Q: The target is the flagellar secretion chaperone FliS from Bacillota: MALPGAYAQYNNSKVLTASPAELTLMLYDGAIKFCNIAEMAVEKSDVPKAHENIRKVQNIIGYLHSTLDMKYEVSKDFDNIYTYLERRLVEANVKKDKEILEEINTHLHAIRDNWKEVMKAGAKKGND

The starting design is a 76-residue minibinder: SAEVERLISMMEKLIDDDGDPAVAREILRELRSFLRRSAAAGASPEFIRLIKILIKIHKLLFFEPGEVSDREDNAN

Structure prediction before any mutation:
């Protein structure tokens, strides 16, 4: 899978210390962590902690969704999954439903792994 | 760019370490200080935008909306 448009979307910076793609990866890692914490909180009936951590995932997904440049074809796939996740996150938070959170977690891992492949493909082309 | 790398590394470690609120606030202060110093030194608009993005990401990861002020997130 190759997503050169997403790579180009994040290469607008002239700073050499971290690519924008690495910042996106950090956000996915954060969302996964908060989703894990929310799952545990639901299991322990800690509603305030579950609420707080689900909101953190919502904030991250909303930010990533807002940064999409829809002129790139690959962005349609991210738009679809972010839209789905936003809806499921609302339902998970209302119901405090661990099974919905586990579903969300699976998608977060898939998106992150997909993004890692985008970064790997972009690094090869950048170096060639 | 060494300071950007250091700040990003600190943020990554904080994700791994369950986000001590005192450390989160210290990193925010350092990011804001770096923004002001970079602007004073005439850093490019692209570099300033990167620092502002780092501040936004840090707040997303470690703070609730409204928990910290937005006033100091502008170089000017």
């Amino acid at each position: 899978m190759a997503l050169p448009g997403a790579y180009a979307q994040y290469n607008n910076s002239k700073v050499l210390t971290a690519s924008p793609a690495e910042l996106t990866l950090m956000l996915y890692d954060g969302a996964i962590k908060f989703c894990n914490i929310a799952e545990m909180a639901v299991e322990k009936s800690d509603v305030p902690k579950a609420h707080e951590n689900i909101r953190k995932v919502q904030n991250i997904i909303g930010y990533l969704h807002s940064t999409l440049d829809m002129k790139y074809e690959v962005s349609k796939d991210f738009d679809n999954i972010y839209t789905y996740l936003e809806r499921r996150l609302v339902e998970a938070n209302v119901k405090k439903d661990k099974e919905i959170l586990e579903e969300i977690n699976t998608h977060l891992h898939a998106i992150r792994d997909n993004w890692k492949e985008v970064m790997k493909a972009g690094a090869k082309k950048g170096n060639d | 760019s060494a300071e950007v790398e250091r700040l990003i590394s600190m943020m990554e470690k904080l994700i791994d370490d369950d986000g001590d609120p005192a450390v989160a606030r210290e990193i925010l202060r350092e990011l804001r200080s770096f923004l002001r110093r970079s602007a004073a030194a005439g850093a490019s608009p692209e570099f300033i935008r990167l620092i502002k993005i780092l501040i936004k990401i840090h707040k997303l990861l470690f703070f609730e909306p409204g928990e910290v002020s937005d006033r100091e997130d502008n170089a000017n």

Where do they meet?

A: On a helical surface of FliS. The binder's helix 1 lies against target L23 and M26, while helix 3 covers those residues plus L27, N59 and Y63. Binder loops approach the target's charged K33 and E52. All structures and binding changes here are computed, with no measurement to confirm them.

Q: Taking the start as the current lead, does L54Y/L60M loosen its hold on the target?

A: Yes, the predicted hold is far weaker. In helix 3, binder L54 rests on target L23, and binder L60 on target N59 and Y63. The variant cannot be placed reliably. Tyrosine may be too bulky here, but this trial cannot separate the substitutions.

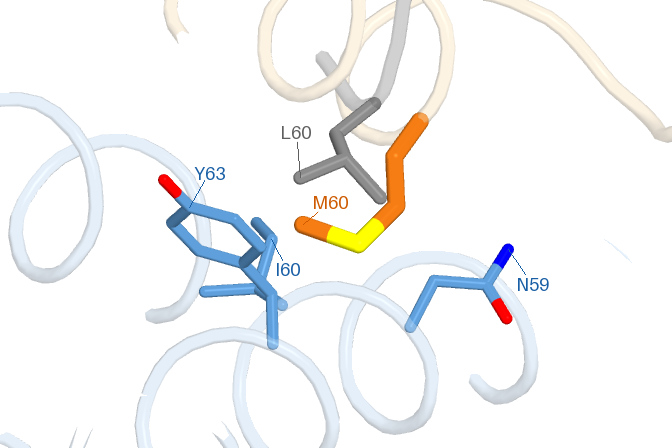
L60M overlaid on the earlier pose, with the old side chain gray, the new one orange, and target N59, I60 and Y63 blue. The close-ups each come from a single predicted structure, whose polar contacts are dashed; the discussion ignores those that don't recur across predictions.

Q: Is S1L/I57M/P65Y expected to keep, gain or lose binding?

A: It is expected to lose binding, and its pose is uncertain. Binder I57 sits against target L23 and L27, whereas loop residues S1 and P65 make little or no contact. Disturbed packing at 57 is therefore a plausible cause.

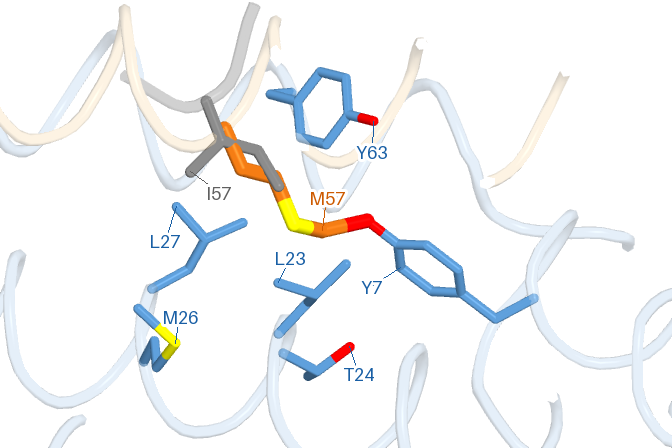
I57M beside target L23, M26, L27 and Y63.

Q: How would S1L/D18Q/K56L change the interaction?

A: It is predicted to weaken it greatly, leaving no dependable pose. Binder D18 forms a salt bridge with target K33, which neutral glutamine cannot reproduce, and binder K56 lies along target Y63. Either change could matter.

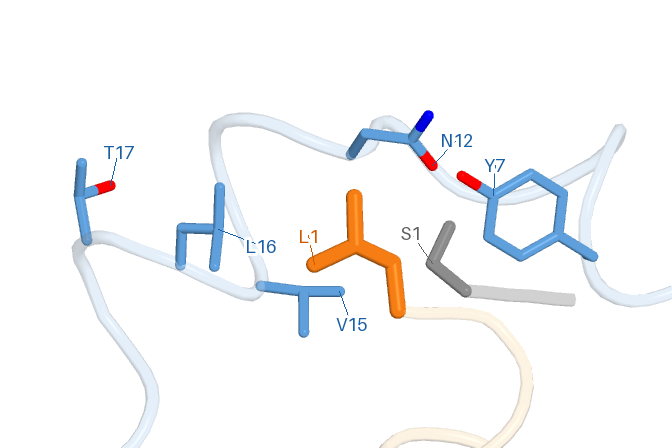
S1L with target N12, V15 and L16.

Q: What does I15L do to recognition of the target?

A: Predicted recognition improves greatly, and this becomes the current lead. In helix 1, the isoleucine leans on target M26. Leucine instead settles against target D29 and G30, keeping the backbone hydrogen bond to K33. Glycine leaves room on a helix surface, and leucine, which branches farther from the backbone, probably fills it better.

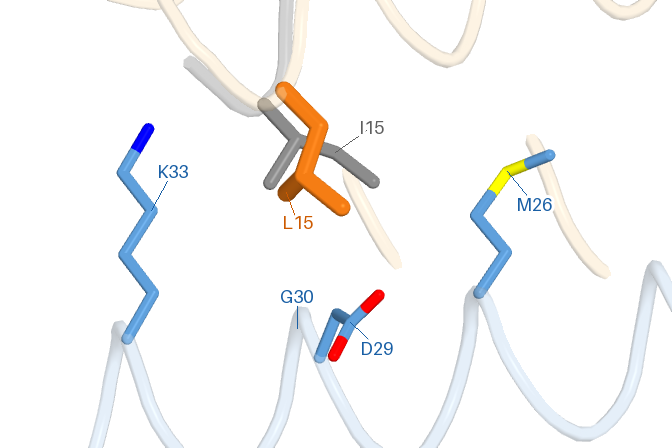
I15L beside target M26, D29, G30 and K33.

Q: Would ordering I8R/L15F give me a better binder?

A: No, a far worse one is predicted, with no trustworthy pose. In the current lead, binder I8 touches target A18 and L23. Arginine would bring a charge to that nonpolar patch, and phenylalanine at 15 may fit less well over target G30.

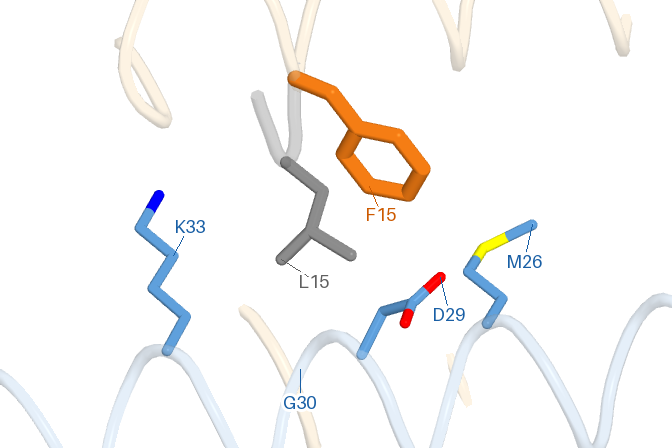
L15F overlaid on the earlier pose, with target M26, D29, G30 and K33.

Q: Does I53H/L61I/P65I reduce the binder's hold?

A: Yes, the computed hold drops sharply. Binder H53 gains a hydrogen bond to target Y63, but position 61 keeps target L27 while losing M26, and position 65 gives up its faint contact with target R55 and N59. The new bond may not repay the lost packing.

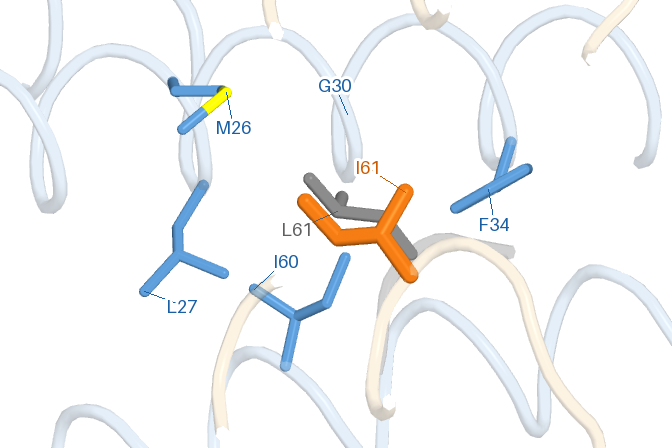
L61I among target M26, L27, G30 and F34.

Q: Should A41E/I57V keep, gain or lose binding?

A: It is predicted to gain binding, and both substitutions pass into the current lead. Binder V57 reaches target L23 and L27 as isoleucine does, while position 41 in helix 2 makes no lasting contact either way. Valine might fit more comfortably, but the contacts do not explain the gain.

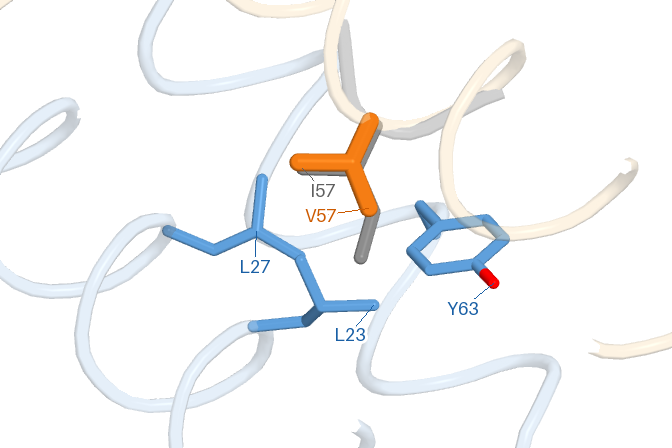
I57V beside target L23, L27 and Y63.

Q: How would L61F alter the interaction?

A: It would weaken it severely in the prediction, leaving the pose unresolved. Binder L61 nestles against target M26 and L27. Phenylalanine is also hydrophobic, so its larger, rigid shape is the likely problem.

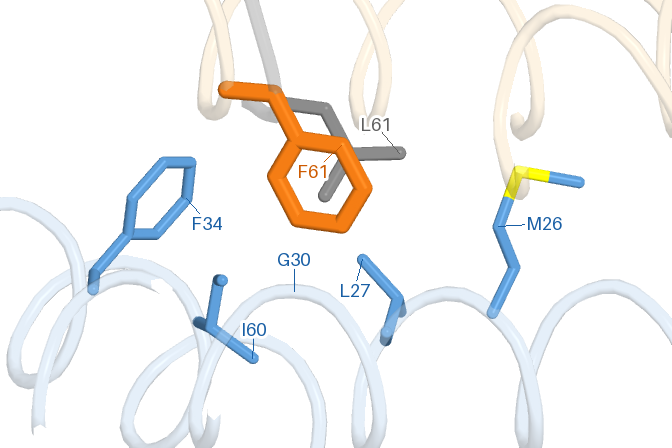
L61F overlaid on the earlier pose, with target M26, L27, G30 and F34.

Q: What is the effect of L15G/L50A/L60R on recognition?

A: Predicted recognition suffers badly, and no reliable pose emerges. Binder L15 covers target D29 and G30, L50 meets target S19, and L60 meets target L27, N59 and Y63. Shrinking the first two and charging the third probably strips packing from both contacting helices.

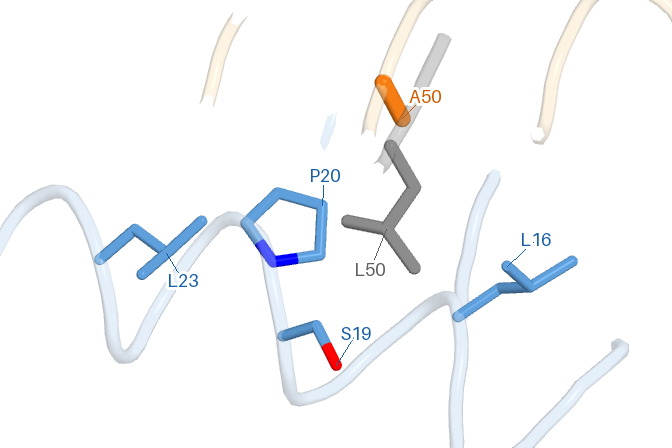
L50A overlaid on the earlier pose, with target L16, S19, P20 and L23.

Q: Would S1E/I8V be a better binder to order?

A: No, it is predicted to be much worse. Binder E1 picks up target V15, and binder E64 touches target E52. However, position 8 shifts from target L23 to A18, and binder V57 loses L23 too. Uncovering that leucine may outweigh the peripheral gains.

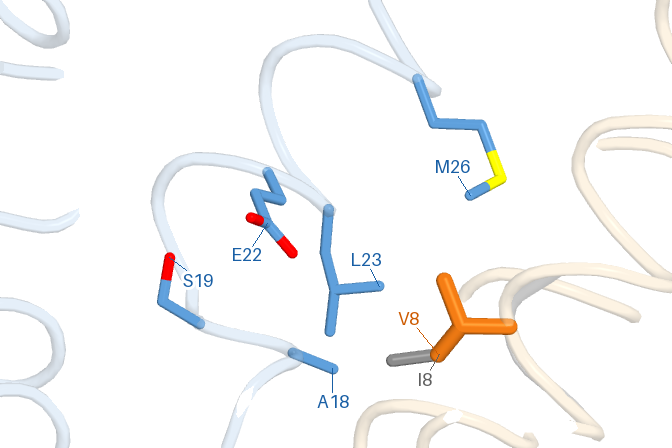
I8V with target A18, S19, E22 and L23.

Q: Does E64D loosen the hold on FliS?

A: No, the predicted hold is about the same, so the current lead keeps E64. This loop glutamate sits near the like charge of target E52, while the shorter aspartate only brushes target K56. That repulsion seems to cost little.

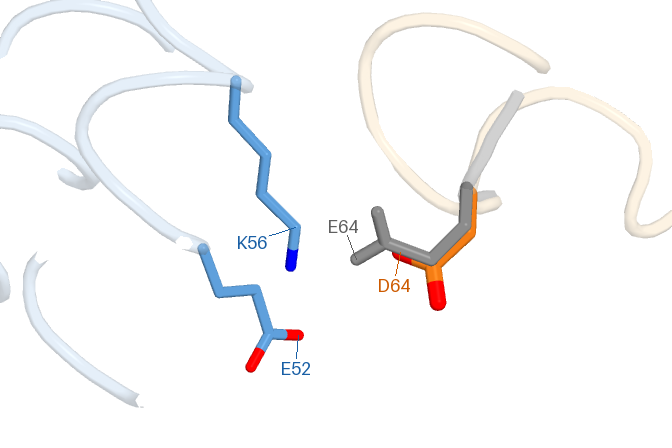
E64D with target E52 and K56.

Q: Is S1L/L54E/L60W likely to keep, gain or lose binding?

A: A heavy loss is predicted, without a credible pose. Glutamate at 54 would press a charge against target L23, and tryptophan at 60 may crowd target L27, N59 and Y63. Their separate effects are unknown.

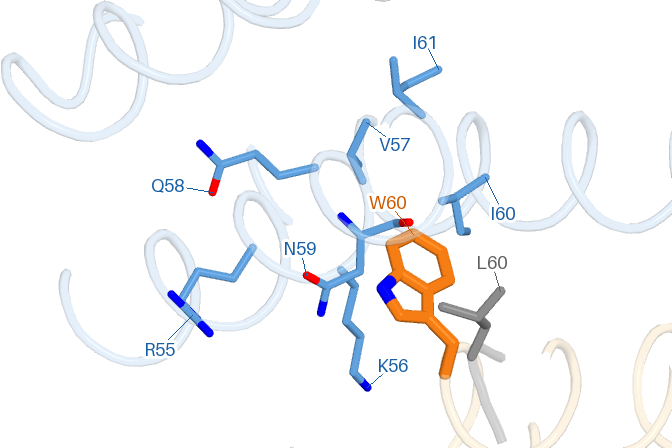
L60W overlaid on the earlier pose, with target K56, N59 and I60.

Q: How would E12K/I53F/L54M change the interaction?

A: It is predicted to strengthen it, and all three join the current lead. Binder K12 turns a repulsion with target E22 into a salt bridge while staying against M26. Where binder I53 only grazes target L23 and Y63, F53 lies against both and P20. Binder M54 retains the contact with target L23. Charge pairing and fuller packing may both help, though neither is isolated.

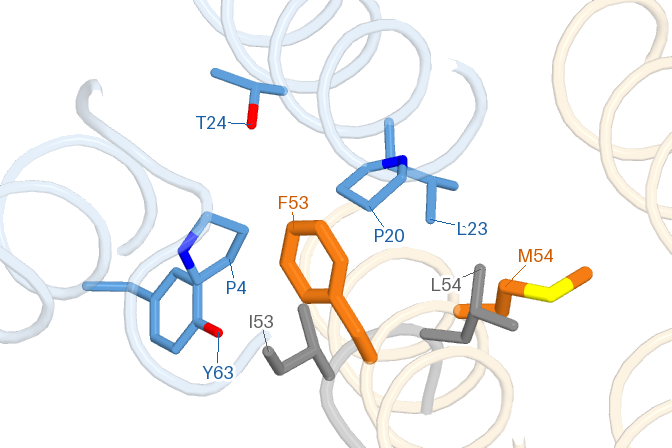
I53F and L54M with target P20, L23, T24 and Y63.

Q: How does L61K affect recognition?

A: Modelled recognition suffers greatly, and the binder finds no clear placement. Lysine would bring a charge to target M26 and L27, probably losing favorable contact with water without gaining a partner.

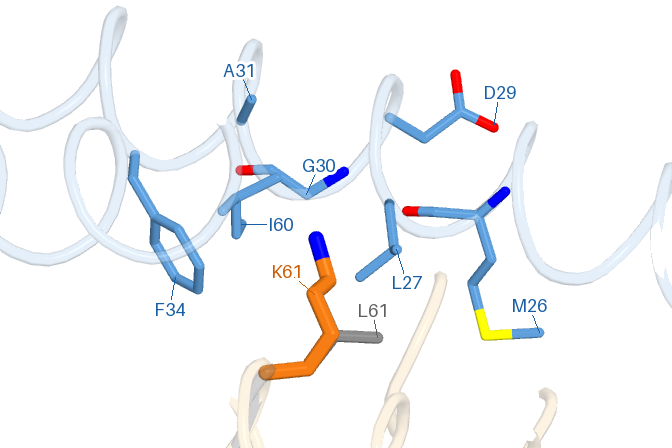
L61K overlaid on the earlier pose, with target M26, L27, G30 and F34.

Q: Would ordering F53L/P65D improve on what I have?

A: No, a roughly equivalent binder is predicted, and the current lead stays. Binder L53 still covers target P20, L23 and Y63. Binder D65 replaces a glancing contact with a hydrogen bond to target N59 and a salt bridge to target R55. Such bonds may add little where water competes for them.

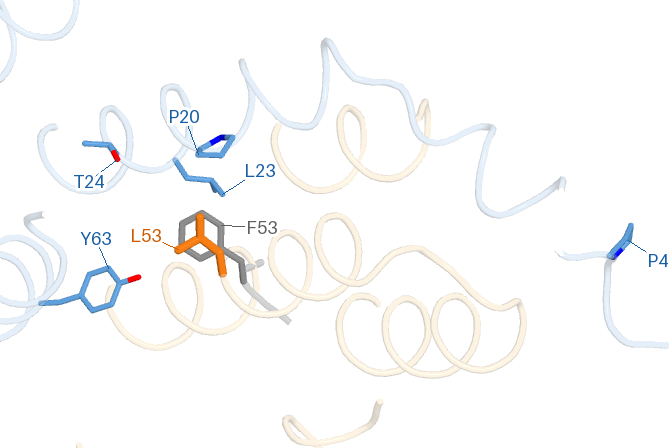
F53L beside target P20, L23 and Y63.

Q: Does L15F/E46N reduce the hold?

A: Yes, the predicted hold is much reduced. Binder F15 touches target D29, G30 and K33, but the backbone hydrogen bonds from binder positions 15 and 17 to K33 disappear, and position 46 leaves target L16. New salt bridges, from binder D18 to target K33 and binder E64 to target K56, apparently cannot compensate.

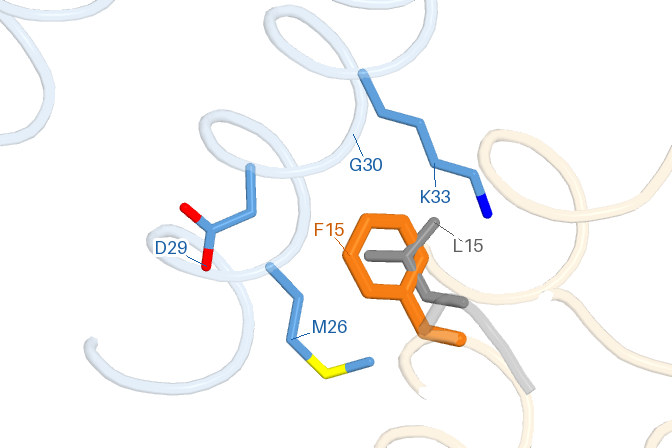
L15F beside target M26, D29, G30 and K33.

Q: Is L61V expected to keep, gain or lose binding?

A: It is expected to lose a great deal. Valine only skims target M26, L27 and F34, and binder D17 loses its backbone hydrogen bond to target K33. It seems too short to fill the space that leucine occupies.

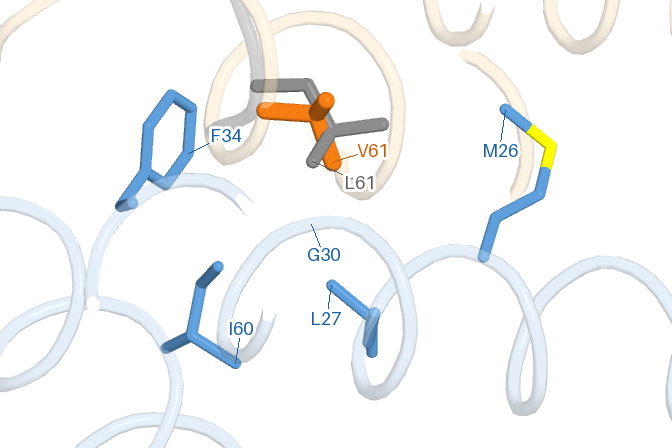
L61V among target M26, L27, G30 and F34.

Q: What would R49P/L50V do to the interaction?

A: It is predicted to weaken it greatly. Binder L50 rests on target S19 and P20, whereas valine just grazes L23. Binder K12 also loses its bridge to target E22, although binder L61 gains target F34. Position 49 has no stable contact either way, but proline could distort helix 3.

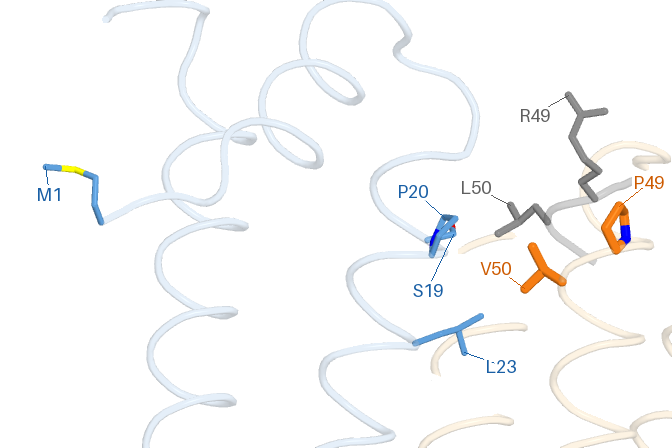
R49P and L50V with target S19, P20 and L23.

Q: What does F53L/R71G mean for recognition?

A: Predicted recognition looks essentially the same, so neither substitution is kept. Binder L53 holds target P20 and L23 but lets go of Y63, and loop position 71 has no settled contact before or after. The aromatic ring at 53 again appears dispensable.

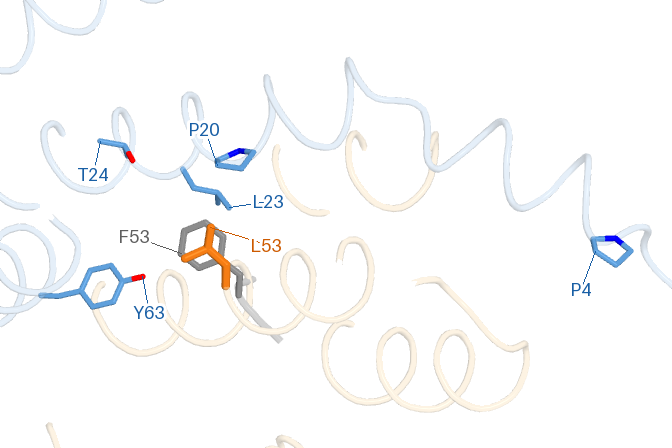
F53L with target P20, L23, T24 and Y63.

Q: Which design ranks best overall?

A: The one carrying E12K/I15L/A41E/I53F/L54M/I57V: SAEVERLISMMKKLLDDDGDPAVAREILRELRSFLRRSAAEGASPEFIRLIKFMIKVHKLLFFEPGEVSDREDNAN

It is predicted to bind far better than the start, and its interface is modelled with confidence.

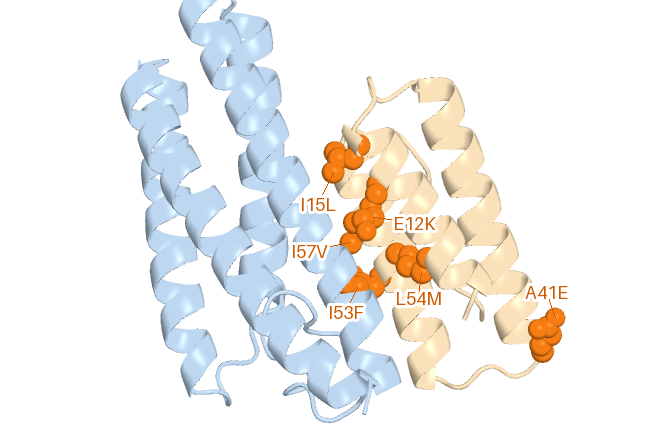
The final complex, with the target pale blue, the binder pale orange and side chains that differ from the start as orange spheres.

Q: What does this target want from a binder?

A: The predictions favor closely fitted hydrophobic side chains over target L23, M26, L27 and G30. The clearest evidence is for leucine at binder 15, where it beats isoleucine, and at 61, where phenylalanine, lysine and valine each fare far worse.

Combined substitutions give softer support for binder valine at 57, phenylalanine or leucine at 53, methionine or leucine at 54, and keeping I8, L50 and L60. Around that core, the predictions favor lysine at 12 opposite target E22, and backbone hydrogen bonds to target K33. Adjusting loop positions 64 and 65 shows no clear benefit. The predictions argue against adding charges to the core, shortening its leucines, placing large rings at 15, 54, 60 or 61, and putting proline within helix 3.